Target, a glutaredoxin domain-containing protein from Candidatus Omnitrophica bacterium 4484_70.2 (possibly a single domain of it): MTNLKKDIYLKLMEEIILFSGEGCPACDEVKKHLKNPSRIKIVDVTKDEDYARLAFENDILAIPTVAIKTSDGIKKCELKFEGNTVKAKCGNKEIIL

Starting design, an 85-residue minibinder: SKELKALIKFLEKIFKKIDPEAVEEVKNATLKELAKIVEKYIKKLAKKNSKDSSIIIMLKLALKFLKKFLKEAGEEEEEEEEEEN

A model of the two together, with the target as the first chain:
């Protein structure tokens, strides 16, 4: 019972991270089209060295990049634009951003 | 250090994307040589296409960290200087 509750909490506690930075027009375009900005942790790798190190450690080779943080680590997602909507495909899962 | 190892692997992966032929040079470079390689490619990419600016941003960020590691190791060409601020 306790382990099952913990597993459910870990799934529900997915953190969506948008790796971003200044001087990045593509980053600005993604931010402009966010429908759920309160659910997204937007980080600035050019201003915050801790997030720069996180990017290096997790192979975030370019910005903007959306990733999902779970108990298992960080997984990169593929960004897609569909009209005025930005989606992230993370494995088999699509998330409207 | 683990941060330096992560940075070096990060640069190898970037170079696999932007110039696969340079990957062996990147792998075999000293920190000083690696910083010069990164500087060269930042300039090269900036001349080619502004749309690659996101990778240029990440390369500039990596170069900043490389220079910090070089300063700590005392491998810069200038005399080591202590900064208290």
């Amino acid at each position: 019972m306790t382990n099952l509750k913990k597993d459910i909490y870990l799934k529900l506690m997915e953190e969506i991270i948008l790796f971003s930075g200044e001087g990045c027009p593509a980053c600005d375009e993604v931010k402009k089209h966010l429908k759920n900005p309160s659910r997204i942790k937007i980080v600035d790798v050019t201003k915050d060295e801790d997030y720069a190190r996180l990017a290096f450690e997790n192979d975030i080779l370019a910005i903007p990049t959306v990733a999902i943080k779970t108990s298992d680590g960080i997984k990169k997602c593929e960004l897609k634009f569909e009209g005025n909507t930005v989606k992230a495909k993370c494995g088999n899962k699509e998330i409207i951003l | 250090s683990k941060e330096l190892k992560a940075l070096i692997k990060f640069l190898e992966k970037i170079f696999k994307k932007i110039d696969p032929e340079a990957v062996e040079e990147v792998k075999n470079a000293t920190l000083k040589e690696l910083a010069k390689i990164v500087e060269k490619y930042i300039k090269k990419l900036a001349k080619k296409n502004s749309k690659d600016s996101s990778i240029i941003i990440m390369l500039k960020l990596a170069l900043k960290f490389l220079k910090k590691f070089l300063k700590e190791a005392g491998e810069e060409e200038e005399e080591e200087e202590e900064e208290e601020n």

The site on the target comprised the helical residues Glu49, Ala52, Arg53, Ala55, Phe56 and Glu57, together with loop residues at Gly23–Cys24, Val45–Thr46 and Asp59–Ile63. All structures and outcomes described here were computed, and none was measured in an experiment.

The starting design met this surface with its first and fourth helices. From helix 1, Leu7 and Phe10 lay against target Phe56, while Phe10, Lys13 and Ile14 reached target Leu61. From helix 4, Ser54, Ile57 and Met58 faced target Ala62 or Ile63, and the binder's own Leu61, Ala62 and Phe65 converged on target Phe56. Salt bridges joined binder Glu3, Lys13 and Lys68 to target Arg53, Asp59 and Glu49, respectively. Each trial made one substitution in the binder and was compared with the current lead, initially the starting design.

In trial 1, I57P ranked better and became the current lead. Ile57, near the start of helix 4, had touched target Cys24 and Ile63, whereas proline touched only Ile63. Nearby, the hydrogen bond from binder Ser54 to the backbone of target Ile63 gave way to one between the two backbones. Binder Met58 also gained target Phe56, and binder Phe10 gained target Ile60. Proline is often tolerated near the beginning of a helix, and its rigid ring may have settled this end of helix 4 against the target loop.

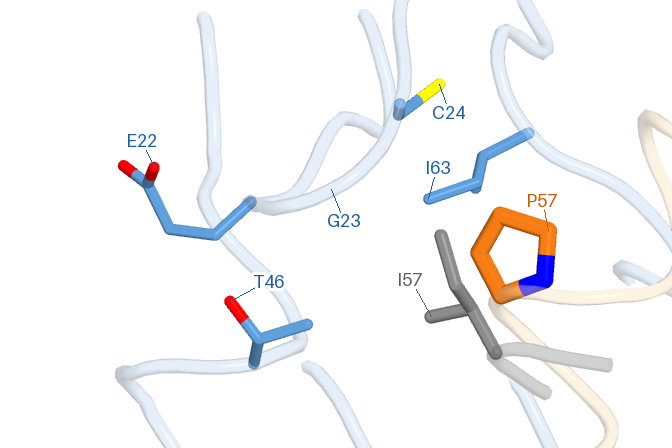
The I57P substitution near target Gly23, Cys24 and Ile63, with the old side chain in gray, the new one in orange and target residues in blue. The close-ups each come from a single predicted structure, whose polar contacts are dashed; the text counts only contacts that most of the models share.

Trial 2, M58L, ranked far worse. In the current lead, Met58 extended from helix 4 to target Phe56, Leu61, Ala62 and Ile63, spanning helix and loop. With leucine, the binder could not be placed reliably on the target, so no new contacts could be assessed. Leucine is similarly hydrophobic but shorter and branched, which suggested that shape mattered here.

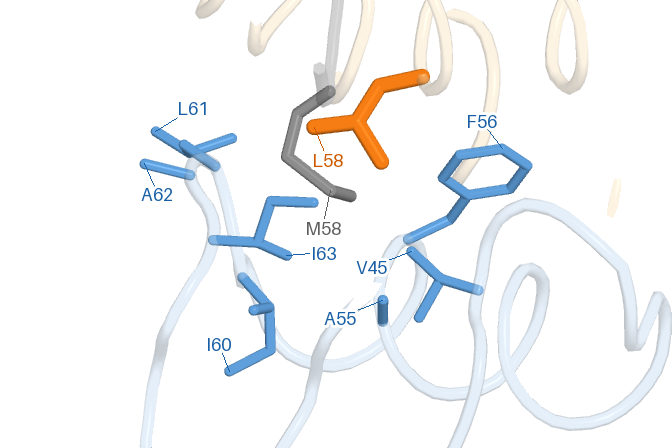
The M58L substitution beside target Phe56, Leu61, Ala62 and Ile63.

F65Q, in trial 3, ranked far worse than the current lead. The ring of Phe65 on helix 4 had covered Glu49, Ala52 and Phe56 of the target helix, and glutamine retained only Phe56. Binder Glu3 also lost its contact and salt bridge with target Arg53. A flexible polar amide was probably a poor replacement for a broad nonpolar face, and the change at Glu3 suggested that the disturbance reached helix 1.

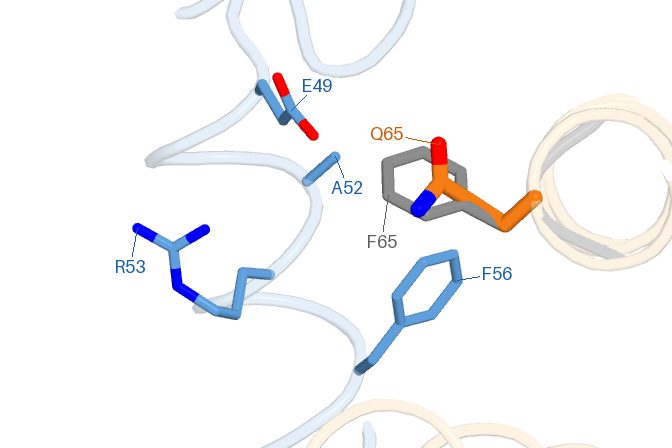
The F65Q substitution facing target Glu49, Ala52, Arg53 and Phe56.

Trial 4 introduced L61K, and the design ranked worse. Binder Leu61, on helix 4, had sat among the nonpolar side chains of target Val45, Ala52 and Phe56. Lysine kept the latter two, lost Val45, and reached target Glu49 and Thr46, hydrogen bonding to the Thr46 backbone. Binder Phe10 meanwhile lost target Ile60. The new polar interaction apparently did not repay the cost of fitting a long, charged side chain into this hydrophobic patch.

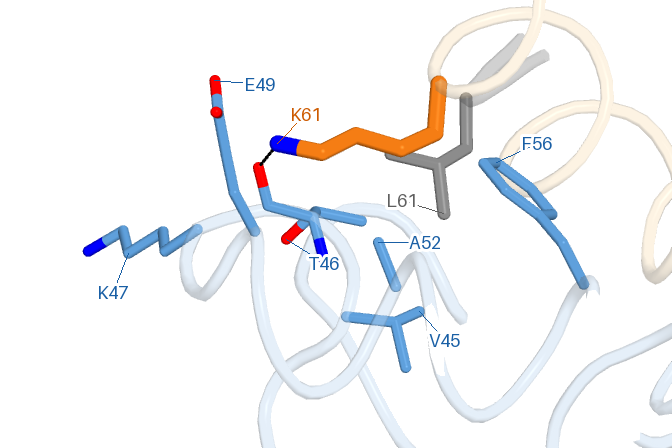
The L61K substitution among target Val45, Thr46, Glu49, Ala52 and Phe56.

With I14S in trial 5, the ranking was essentially unchanged, and the substitution was not carried forward. Ile14 on helix 1 had rested against target Leu61, which the small, polar serine only grazed. Binder Lys17 moved into contact with that leucine, while binder Phe10 lost target Ile60. Position 14 seemed peripheral, and the aliphatic part of Lys17 may have supplied some of the missing cover.

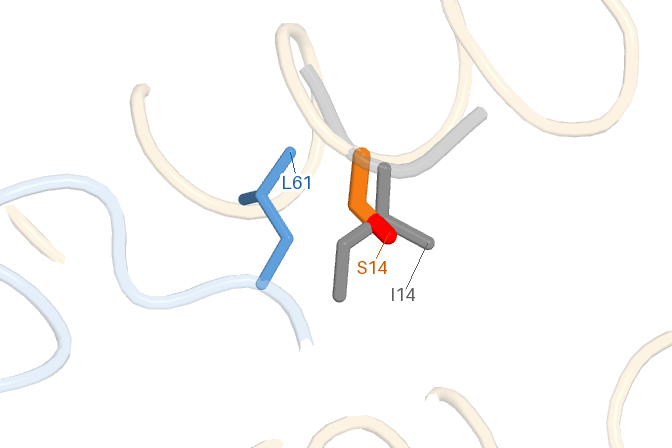
The I14S substitution next to target Leu61.

In trial 6, M58Y ranked far worse. The contacts of methionine with target Phe56 and the Leu61–Ile63 stretch were replaced by no dependable arrangement of the complex. A plausible reading was that the rigid, hydroxyl-bearing ring of tyrosine could not follow a space that a slender, flexible chain had occupied.

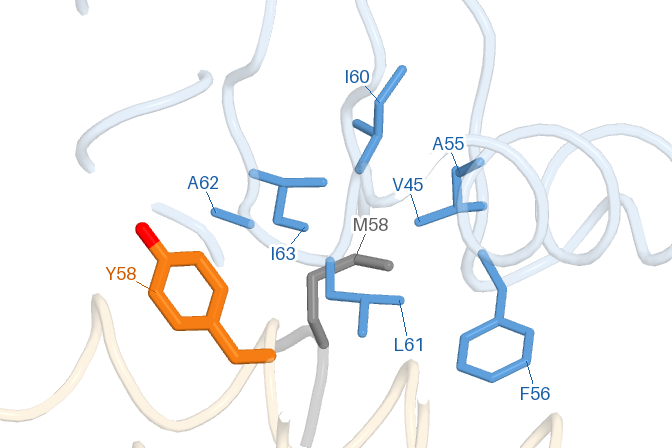
The M58Y substitution beside target Phe56, Ile60, Leu61, Ala62 and Ile63.

K36D ranked about level with the current lead in trial 7 and was not retained. Position 36 lay on helix 3, and neither lysine nor aspartate made a persistent contact with the target. Reversing a charge away from the interface had little apparent consequence.

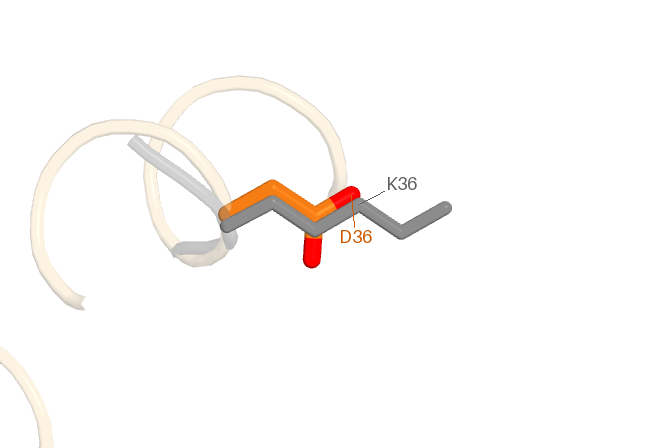
The K36D substitution, with no target residue close enough to be drawn.

Trial 8, A6I, ranked better, and the current lead thereafter carried A6I+I57P. Ala6 on helix 1 had only brushed target Glu57. Isoleucine made a fuller contact with Glu57 and also reached target Phe56, joining binder Leu7 and Phe10 around that ring. The larger hydrophobic side chain probably buried surface that a methyl group had left exposed, and it did so without loss of other contacts.

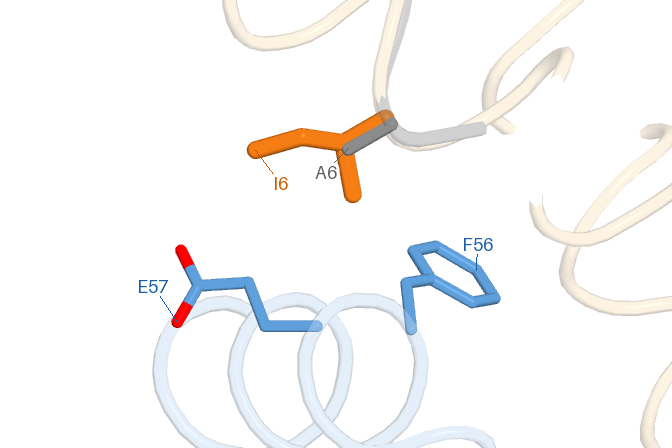
The A6I substitution next to target Phe56 and Glu57.

M58L was made again in trial 9, now alongside Ile6, and again ranked far worse. This time the contacts could be read: leucine kept target Leu61, Ala62 and Ile63 but, unlike methionine, fell short of Phe56. Binder Phe10 also lost target Asp59 and Ile60. The branched side chain seemed both to fill its own space less well and to disturb the neighboring fit of helix 1.

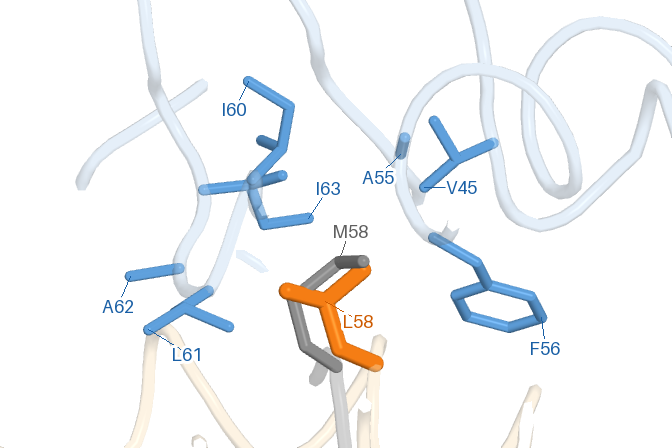
The M58L substitution in the Ile6 background, with target Phe56, Ile60, Leu61, Ala62 and Ile63.

In trial 10, L61T ranked about the same, leaving the current lead in place. Threonine at binder position 61 kept target Phe56 but gave up the contacts that leucine had made with Val45 and Ala52. Binder Met58 now touched target Val45, perhaps compensating in part. Set beside the lysine result, this suggested that the position accepted a small, uncharged residue more readily than a long, charged one.

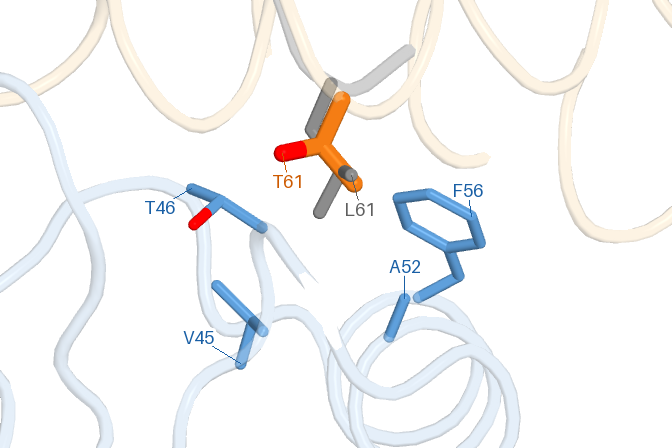
The L61T substitution facing target Val45, Ala52 and Phe56.

The design with F10I, trial 11, ranked far worse. Phe10 had reached from helix 1 to target Phe56, Asp59, Ile60 and Leu61, and isoleucine preserved all of these except Ile60. That contact had also disappeared with I14S at no evident cost, so its loss alone was an unlikely explanation. More probably, the smaller, β-branched side chain could not match the broad coverage of an aromatic ring where the target helix runs into the loop.

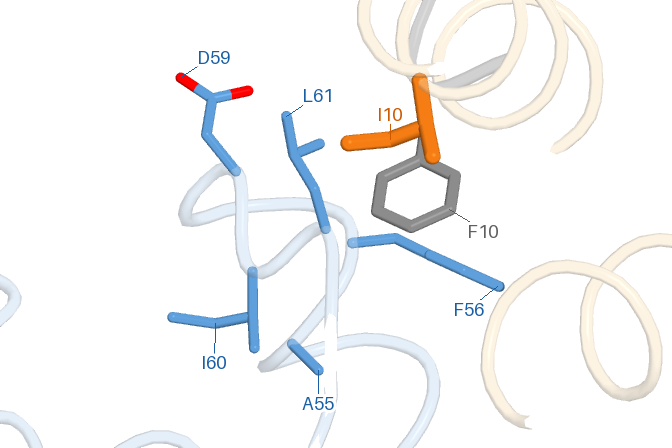
The F10I substitution near target Phe56, Asp59, Ile60 and Leu61.

Trial 12, P57D, ranked far worse. Aspartate touched target Ile63 just as proline had, but the backbone hydrogen bond between binder Ser54 and Ile63 was lost. The substitution removed the constraint of the proline ring and put a carboxylate against a hydrophobic side chain. Either change could have unsettled the start of helix 4.

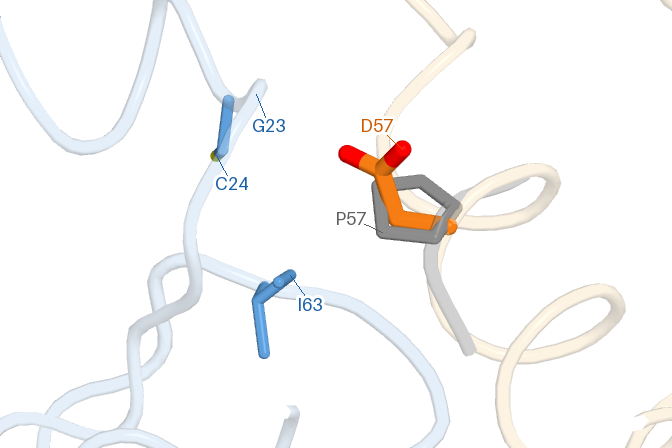
The P57D substitution near target Gly23, Cys24 and Ile63.

M58I ranked worse in trial 13. Of the target residues that methionine had touched, isoleucine kept Leu61 and Ala62 and lost Phe56 and Ile63. Its penalty was smaller than that of leucine, a difference the contacts did not explain. Taken together, the leucine, tyrosine and isoleucine variants pointed to a need for a long, unbranched side chain that could bend to fit.

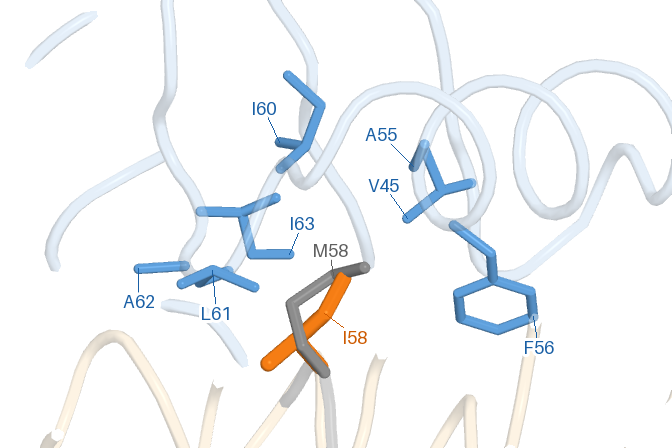
The M58I substitution beside target Phe56, Leu61, Ala62 and Ile63.

S54G, in trial 14, left the ranking about where it was and was not adopted. Glycine preserved the hydrogen bond to target Ile63, as expected for an interaction between backbones, so the serine hydroxyl appeared dispensable. Binder Met58 lost target Phe56 without a clear penalty, which implied that the value of methionine lay in its overall fit more than in that single contact.

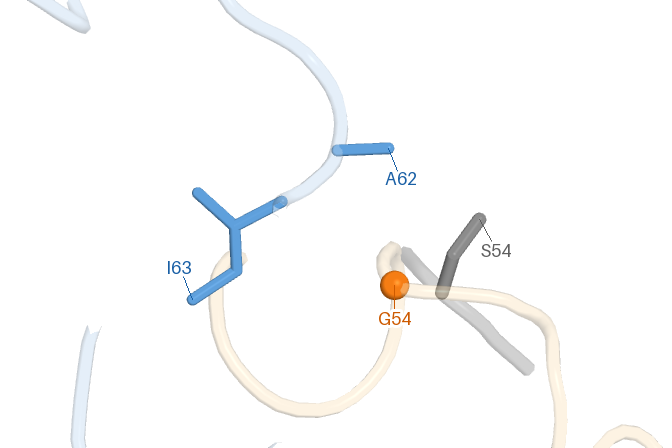
The S54G substitution next to target Ala62 and Ile63.

In trial 15, P57A ranked worse. Alanine, like proline, touched target Ile63, and no other contact changed, so the contacts did not account for the result. Since isoleucine, aspartate and alanine all ranked below proline, the ring's restriction of the backbone, or its compact nonpolar shape, was the likely advantage.

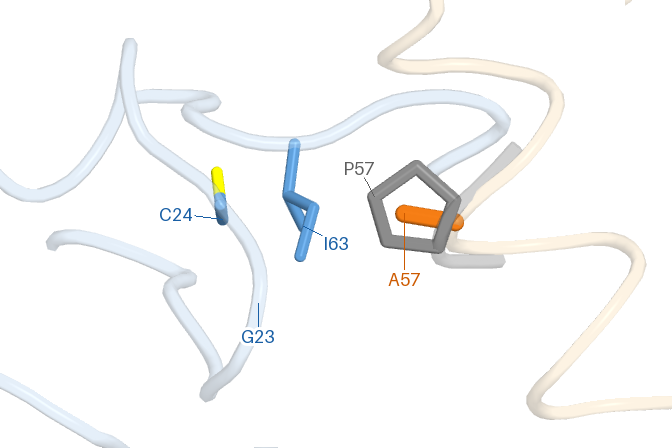
The P57A substitution near target Gly23, Cys24 and Ile63.

Trial 16 tested L61F, which ranked far worse. Phenylalanine at binder position 61 kept leucine's contacts with target Val45, Ala52 and Phe56 and added Thr46, while binder Phe10 lost target Asp59. Both larger residues tried here, lysine and phenylalanine, reached Thr46 and lowered the ranking, whereas the smaller threonine did neither. Space therefore seemed limited, and the ring may have wedged the binder away from its preferred fit.

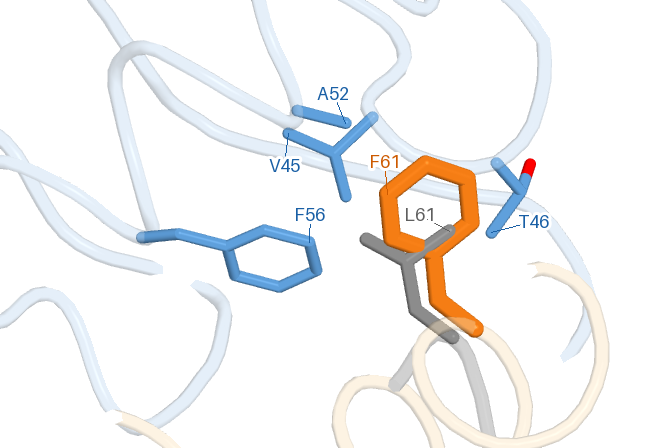
The L61F substitution among target Val45, Thr46, Ala52 and Phe56.

The best design overall was A6I+I57P, which ranked far better than the starting design and had a confidently predicted interface.

Final design: SKELKILIKFLEKIFKKIDPEAVEEVKNATLKELAKIVEKYIKKLAKKNSKDSSIIPMLKLALKFLKKFLKEAGEEEEEEEEEEN

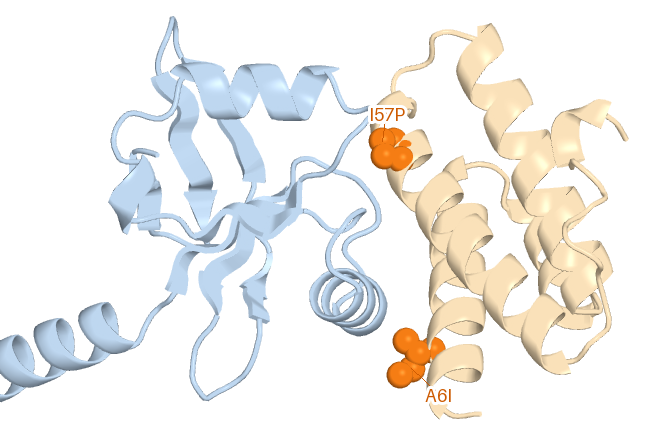
The whole final complex, with the target in pale blue, the binder in pale orange and the side chains that differ from the start, Ile6 and Pro57, as orange spheres.

For this target, the predictions favored a binder that surrounded target Phe56 with well-fitted hydrophobic side chains and continued along the Asp59–Ile63 loop. On the binder, this meant aromatic rings at positions 10 and 65, a flexible methionine at 58, and isoleucine in preference to alanine at 6. Position 61 suited a modest, uncharged residue such as leucine or threonine. Proline was favored at 57, where it accompanied a backbone hydrogen bond from position 54 to target Ile63. Binder Leu7 and the salt bridges from Glu3, Lys13 and Lys68 persisted in the final model but were not tested directly, while positions 14, 36 and 54 each tolerated the one substitution tried.

The predictions argued against branched or aromatic replacements for binder Met58, long or bulky residues at 61, and replacement of Pro57, especially by aspartate. They also disfavored giving up the ring at 10 for isoleucine or the ring at 65 for glutamine. Hydrophobicity and additional contacts were not sufficient in themselves, and the favored side chains were those whose size and shape appeared to match the space the target offered.